# Stepwise mutation of a nanobody against a Duganella CesT family protein

The starting design was a 114-residue nanobody whose three binding loops (CDRs) lay against strands and adjoining loops of a Tir chaperone (CesT) family protein from Duganella. All structures and binding effects described here were computed, not measured.

Target sequence: MNNYESLFYEILTLTRSEQLCWHQIGRKENAEIILNPHLVIRQFASDMRLEGNVLGLLLLERRHLYNEEDFFIEPLEERRAELLVLAEGELIASLTEMSVRLARMMELLDLAIDQSNRRLLVQPA

Starting design: QVQLVESGGGLVQVGGSLRLSCVVSGSNFPIKTVGWYRQAPGKRREMVADITSNDDTGYAGSVKGRFTISRDNAKKTSYLQMNNVKPEDTGVYYCRLIFIRIYWGQGTQVTVSS

Here is the predicted structure of the unmutated complex.
């Protein structure tokens, strides 16, 4: 039984149908609860109601670095996604490709990016 | 840094109405997720109302039907409309951004007089 995996797929479903809306926030926001915050490229915020309670949701676009010790080639950098779930202001879960399939995590991230870009183009700053 | 400022509190007669405001300032952070809480003297802070980014609202049983939460994203402001107020509604009212507990306002006093 993995309540957070089930929660992730609910979040993805709601995001696909635009019932859950993501908004880009400053990449340095929330650094106090983010592991290795210097690796955050972009950060998105949302929320949802689950069983009467409101959950805060943070979605991080992160750098994932390897080949750093090989000075003959440039370090390889890949994008990854991390989903943070907060209840009553406390971090209660962190979901990554170790928790759910990489393709699904990256789909969620790309949907959030697309939603945020469309909102910026429609609403003046 | 993000700041939340409540206003609109004051003295109101039993059965009267009052509208509280919570303005979010600081970072260019869109306000979509707000909760209102209150604390009476000698009591724990309790949830009053909250609103999600999709306008899904929730209310404490003690205020349901009398209070209405709303927001204006253009003004980065949340409102709590308090109607038919009762003495037990007396207290300090706070707003917060629900996903991060450190984003509390300083509070605004509401006093219901008979």
């Amino acid at each position: 039984m993995n309540n957070y995996e089930s929660l992730f797929y609910e979040i993805l479903t709601l995001t696909r149908s635009e019932q859950l809306c993501w908004h880009q926030i400053g990449r340095k926001e929330n650094a106090e609860i983010i592991l290795n915050p210097h690796l955050v490229i972009r950060q998105f915020a949302s929320d949802m109601r689950l069983e009467g309670n409101v959950l805060g949701l943070l979605l991080l676009e992160r750098r994932h670095l390897y080949n750093e010790e090989d000075f003959f080639i440039e370090p390889l950098e890949e994008r990854r996604a991390e989903l943070l779930v907060l209840a009553e202001g406390e971090l209660i879960a962190s979901l990554t490709e170790m928790s759910v399939r990489l393709a699904r995590m990256m789909e969620l991230l790309d949907l959030a990016i697309d939603q945020s870009n469309r909102r910026l183009l429609v609403q003046p700053a | 840094q993000v700041q939340l400022v409540e206003s609109g509190g004051g003295l109101v007669q039993v059965g009267g109405s009052l509208r509280l405001s919570c303005v979010v300032s600081g970072s260019n952070f869109p306000i979509k997720t707000v909760g209102w809480y209150r604390q009476a003297p000698g009591k724990r802070r309790e949830m009053v109302a909250d609103i999600t980014s999709n306008d899904d609202t929730g209310y404490a049983g003690s205020v349901k039907g009398r209070f209405t939460i709303s927001r204006d994203n253009a003004k980065k402001t949340s409102y709590l409309q308090m109607n038919n107020v009762k003495p037990e509604d007396t207290g300090v009212y706070y707003c917060r951004l629900i996903f991060i507990r450190i984003y509390w306002g300083q509070g605004t006093q509401v006093t219901v007089s008979s």

Numbering is sequential along each chain and follows no antibody scheme. In the binder's CDR1, F29 rested on target I25, P30 and K32 on target H23, and T33 hydrogen-bonded to target D47. In CDR2, D50 and D56 formed salt bridges with target R49, T52 lay against target V54, and S53 bonded to target D47. In CDR3, F99 covered target G56 and L58, while R96 and R101 paired with target E88 and E90.

Each step mutated the best design so far, called the template.

## 1. T52R/D56Q

Following T52R/D56Q, the binder was predicted to bind far more weakly. No reliable pose emerged. Arginine may have been too large for the place of T52 against target V54, and glutamine lacked the charge that had paired D56 with target R49.

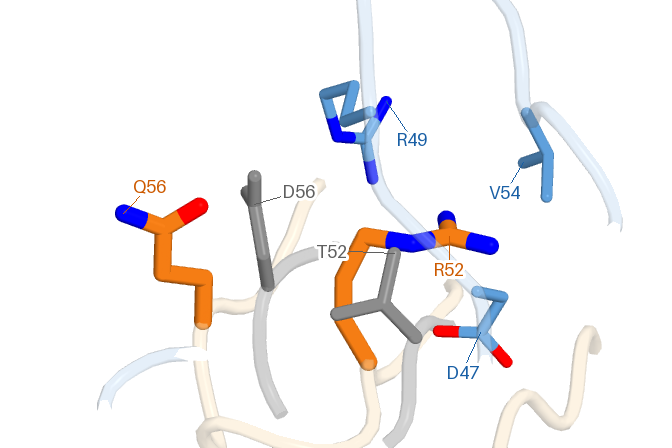
T52R/D56Q near target D47, R49 and V54, with old side chains gray, new ones orange and target residues blue. These views use one predicted model apiece and draw its polar contacts as dashes; some don't hold up in repeat predictions, and the text doesn't count them.

## 2. D50Y/I102K

With D50Y/I102K, modelled binding was far looser, and the binder could not be placed with confidence. D50 had formed a salt bridge with target R49, whereas I102 had no stable partner, so losing the acid was the likelier cause.

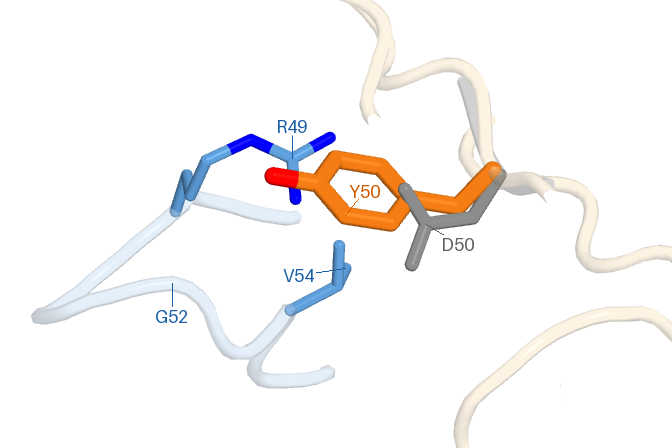
D50Y, overlaid on the earlier pose, near target R49, G52 and V54.

## 3. T52G/S53P

Against the template, T52G/S53P was predicted to be far weaker. Its pose was uncertain, but proline lacks both the backbone NH and the hydroxyl that serine could offer target D47. Glycine also removed the side chain that had met target V54.

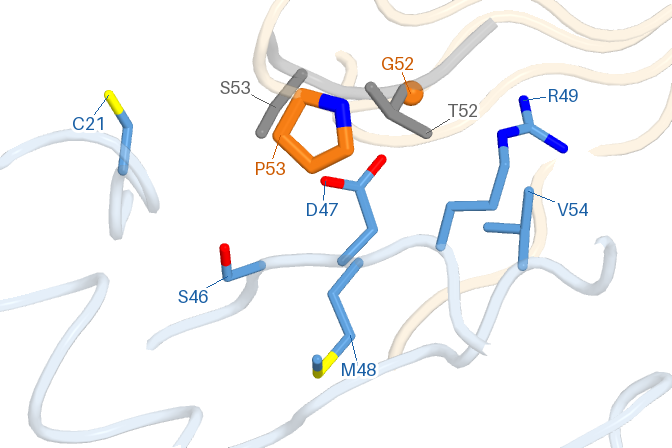
T52G/S53P, overlaid on the earlier pose, near target D47, R49 and V54.

## 4. G58A/I98N

In the G58A/I98N variant, computed binding was stronger, and it became the template. The added methyl of A58 rested on target R49, which glycine had only grazed, while N98 largely gave up isoleucine's contact with target V54.

Elsewhere, binder N54 gained hydrogen bonds to the backbone of target C21 and D47, T33 replaced D50 against target V54, and F29 left target I25. The benefit could have come from either mutation or from this resettling.

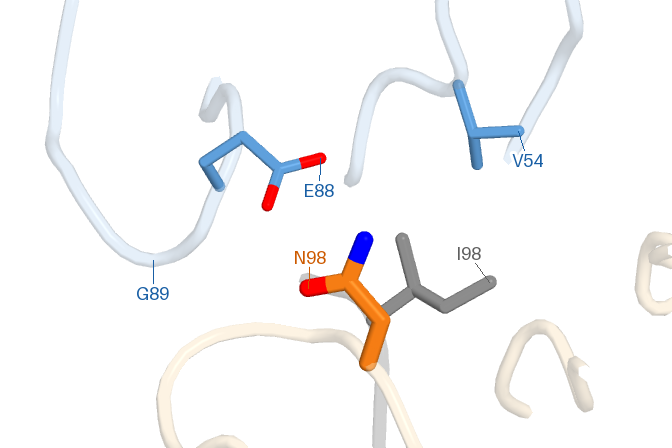
I98N near target V54, E88 and G89.

## 5. R101I/I102R

The net prediction for R101I/I102R was much poorer binding, with no dependable pose. In the template, R101 now paired with target E32, and I102 lay against target E88. Moving the positive charge along by one residue probably sacrificed both contacts.

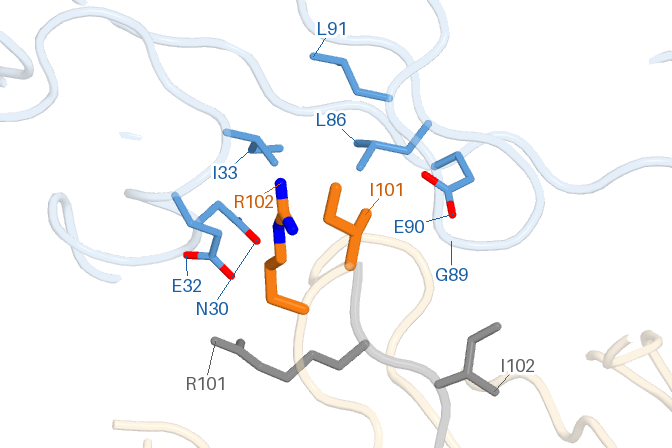
R101I/I102R near target E32, I33, L86 and E90.

## 6. P30V/D56S

Grafting P30V/D56S onto the template improved its predicted grip, and both mutations were carried forward. V30 settled against target H23, which P30 no longer touched steadily. S56 kept the backbone hydrogen bond to target R49 and replaced the salt bridge with another hydrogen bond. A second acid beside that arginine thus seemed dispensable, perhaps because binder D50 still paired with it.

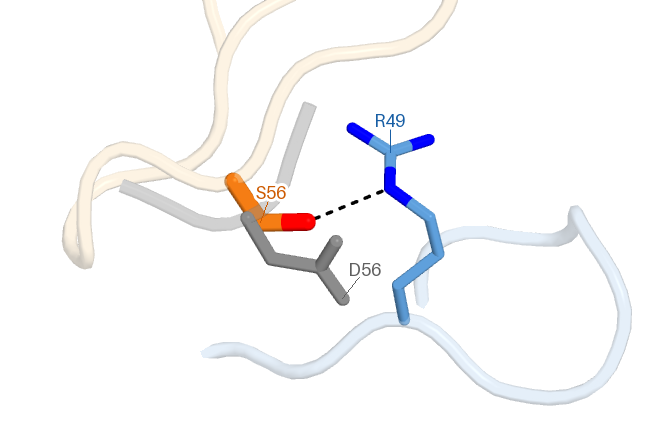
D56S beside target R49.

## 7. D50N/N54Y

Following D50N/N54Y, the binder was expected to bind far more weakly. It found no convincing pose. N50 removed the remaining acid paired with target R49, and tyrosine probably could not reproduce the compact hydrogen bonding of N54 to target C21, S46 and D47.

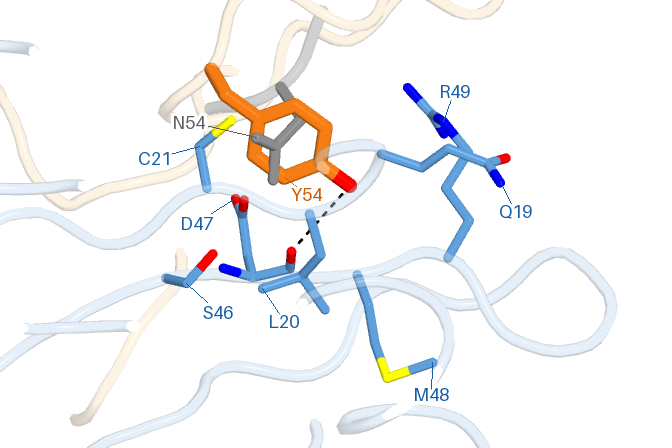
N54Y near target L20, C21, S46 and D47.

## 8. N28R/S56R

With N28R/S56R, predicted binding was much looser. R28 gained a salt bridge to target E29 and contacts with target Q24 and I25, but CDR2 suffered. R56 kept only its backbone bond to target R49, T52 left target V54, and N54 lost bonds to target S46 and D47. Repulsion between binder R56 and target R49 may have unsettled the loop.

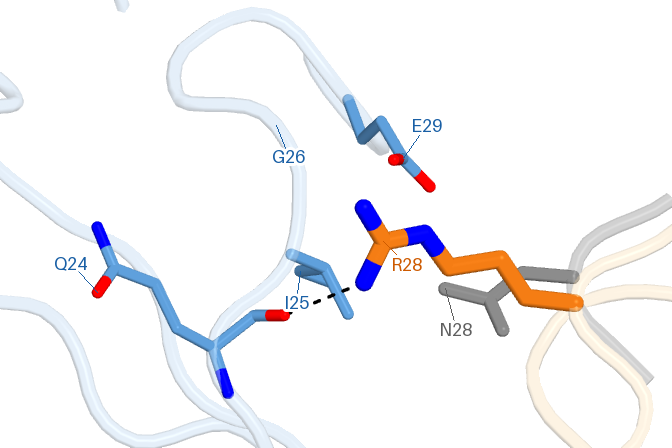
N28R near target Q24, I25 and E29.

## 9. R96Y/F99V

Relative to the template, R96Y/F99V was computed to be far weaker, and its placement was unresolved. Tyrosine could not replace the salt bridge from R96 to target E88. Valine was probably too short to cover target A45, G56, L57 and L58 as the F99 ring had.

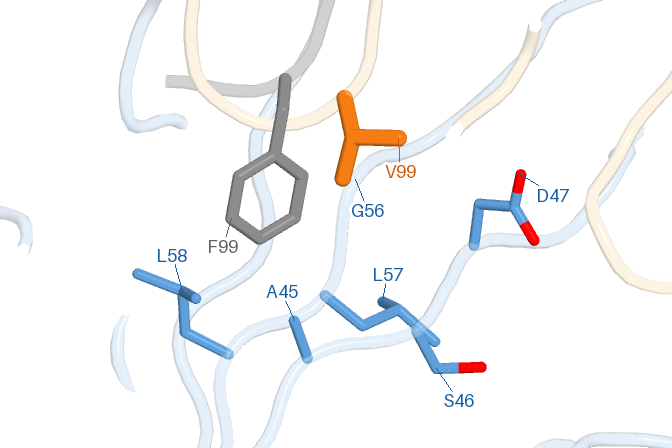
F99V near target A45, G56, L57 and L58.

## 10. S53G/I100Y

In the S53G/I100Y variant, predicted binding was weaker. G53 kept the backbone bond to target D47 but lost the hydroxyl bond, and binder T52 also slipped off that aspartate. Y100 traded contact with target N30 for target L86 and a hydrogen bond to target E32, apparently without compensating.

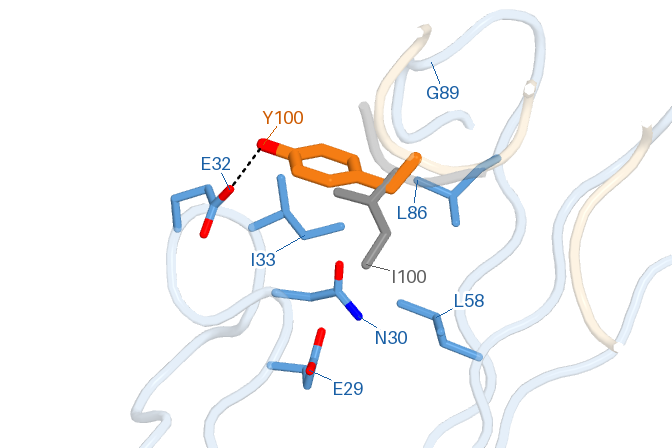
I100Y near target N30, E32, I33 and L86.

## 11. K32Y/T57I

The net prediction for K32Y/T57I was greatly improved binding, making it the new template. The contacts did not explain this well. Y32 gave up lysine's salt bridge to target E29 and found no steady partner, while I57, like threonine, only brushed target R49. Binder N54 gained a backbone hydrogen bond to target D47, and I100 left target N30. An indirect effect on loop shape was possible.

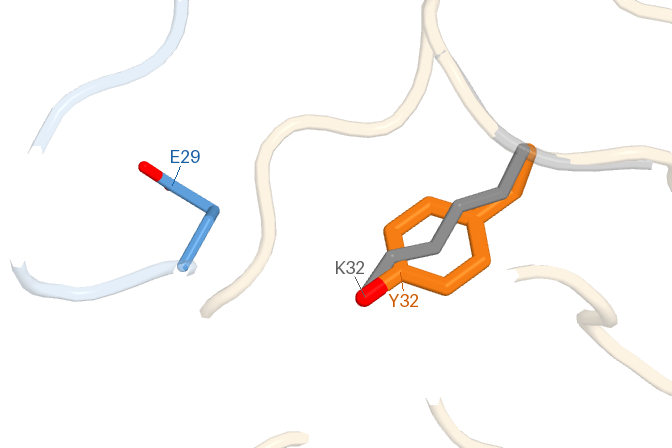
K32Y near target E29.

## 12. I31D/A58Q

Grafting I31D/A58Q onto the template loosened its modelled grip. I31 had nestled among target H23, I25 and A45, but aspartate reached only the alanine, suggesting that this largely nonpolar patch suited a hydrophobic residue. Q58 exchanged packing against target R49 for a hydrogen bond to the backbone of target G52.

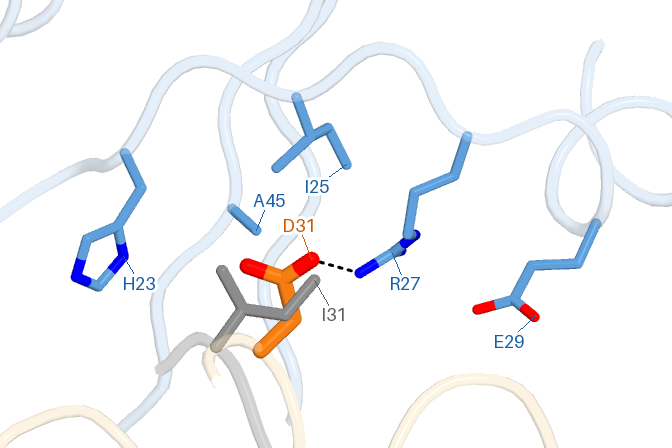
I31D near target H23, I25 and A45.

## 13. S56Y/I100Y

Following S56Y/I100Y, the binder was predicted to bind more weakly. Y56 reached the backbone of target Q19 but lost serine's side-chain bond to target R49. Y100 moved from target A31 to E29 and N30, and binder F99 gained contacts with target L58 and G89. The additions may have been worth less than the contacts they displaced.

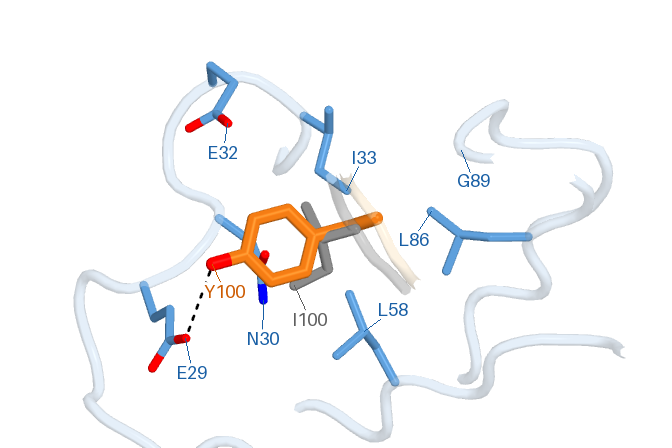
I100Y near target E29, N30, L58 and G89.

## 14. T52K/I100W

With T52K/I100W, computed binding was far looser, and no reliable pose emerged. T52 had fitted against target D47 and V54, and I100 against target A31. As in step 1, a long cationic residue at binder position 52 may have crowded the interface near target R49, although the bulky tryptophan could also have contributed.

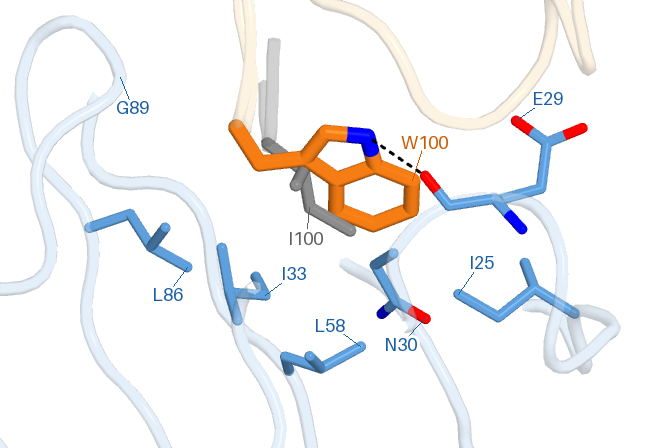
I100W near target N30, I33, L58 and L86.

## 15. S56D/F99K

Against the template, S56D/F99K was predicted to be far weaker. D56 restored the salt bridge to target R49. K99 touched target A45 and bonded to the backbone of target S46, but abandoned target G56 and L57. Binder T52 and N54 also lost contacts with target D47. Replacing a flat ring with a flexible charge probably hurt, though reversing D56S may have done so too.

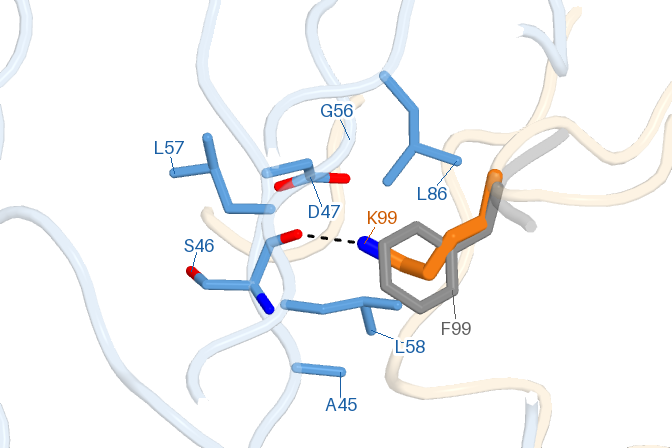
F99K near target A45, S46, G56 and L57.

## 16. R96N/F99Y

In the R96N/F99Y variant, modelled binding was much weaker. Y99 stayed on target A45 and G56 and hydrogen-bonded to the backbone of target L57, whereas N96 lost the salt bridge to target E88. The missing ion pair was the simpler explanation, but a cost from the added hydroxyl could not be excluded.

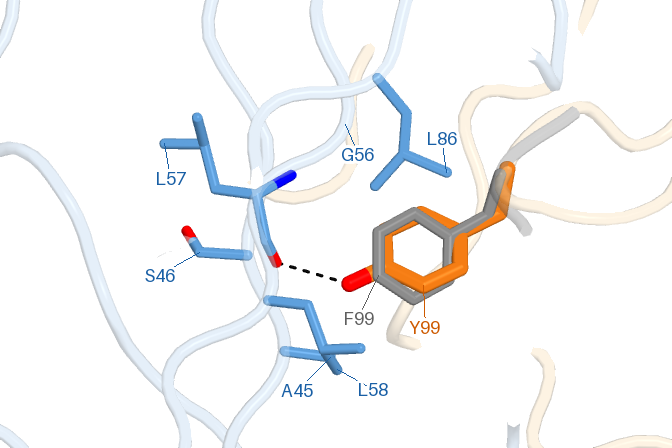
F99Y near target A45, G56 and L57.

## 17. I31L/I57V

The net prediction for I31L/I57V was poorer binding. L31 still met target H23, I25 and A45, and V57 still skimmed target R49, so the local contacts offered no explanation. Binder N54 lost the backbone bond to target D47 gained in step 11, hinting at a small shift in seating.

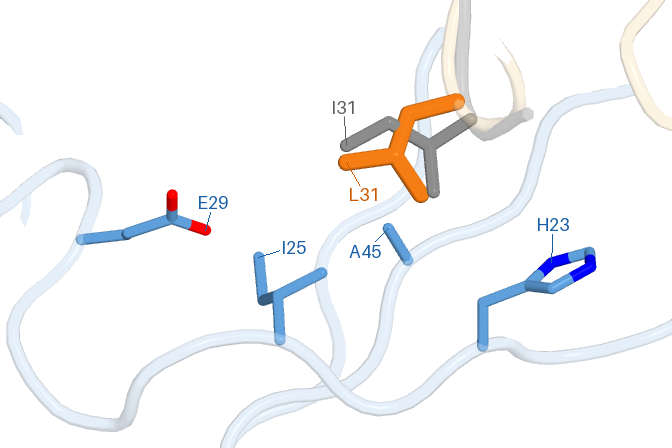
I31L near target H23, I25 and A45.

## The final design

The best design was the template from step 11. It carried P30V/K32Y/D56S/T57I/G58A/I98N and was predicted to bind far more strongly than the start, with a confidently modelled interface.

Final sequence: QVQLVESGGGLVQVGGSLRLSCVVSGSNFVIYTVGWYRQAPGKRREMVADITSNDSIAYAGSVKGRFTISRDNAKKTSYLQMNNVKPEDTGVYYCRLNFIRIYWGQGTQVTVSS

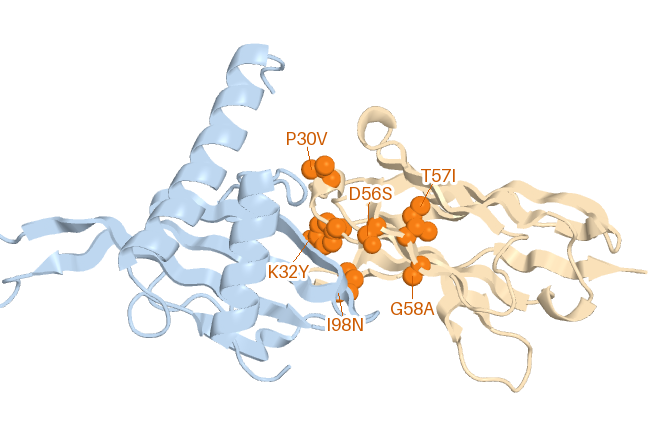
The final complex, with the target pale blue, the binder pale orange and side chains that differ from the start as orange spheres.

## What the predictions favored

Because mutations came in pairs, preferences at single positions remained inferences. The predictions favored compact binder residues around target D47, R49 and V54: an acid at 50, threonine at 52, small hydrogen-bonding side chains at 53, 54 and 56, and alanine at 58. In CDR1, they favored branched hydrophobic V30 and I31 against the patch around target H23. In CDR3, they favored F99 over target A45, G56 and L57, isoleucine at 100, and arginines at 96 and 101 to meet target E88 and E32. Binder Y32 and I57 were favored as a pair despite little direct contact.

The predictions argued against bulky or positive residues near target R49, glycine or proline at binder positions 52 and 53, charges at 31 and 99, and large aromatics at 100. They also disfavored giving up the salt bridges of binder D50, R96 or R101, or gaining peripheral contacts at the expense of the hydrogen bonds around target D47.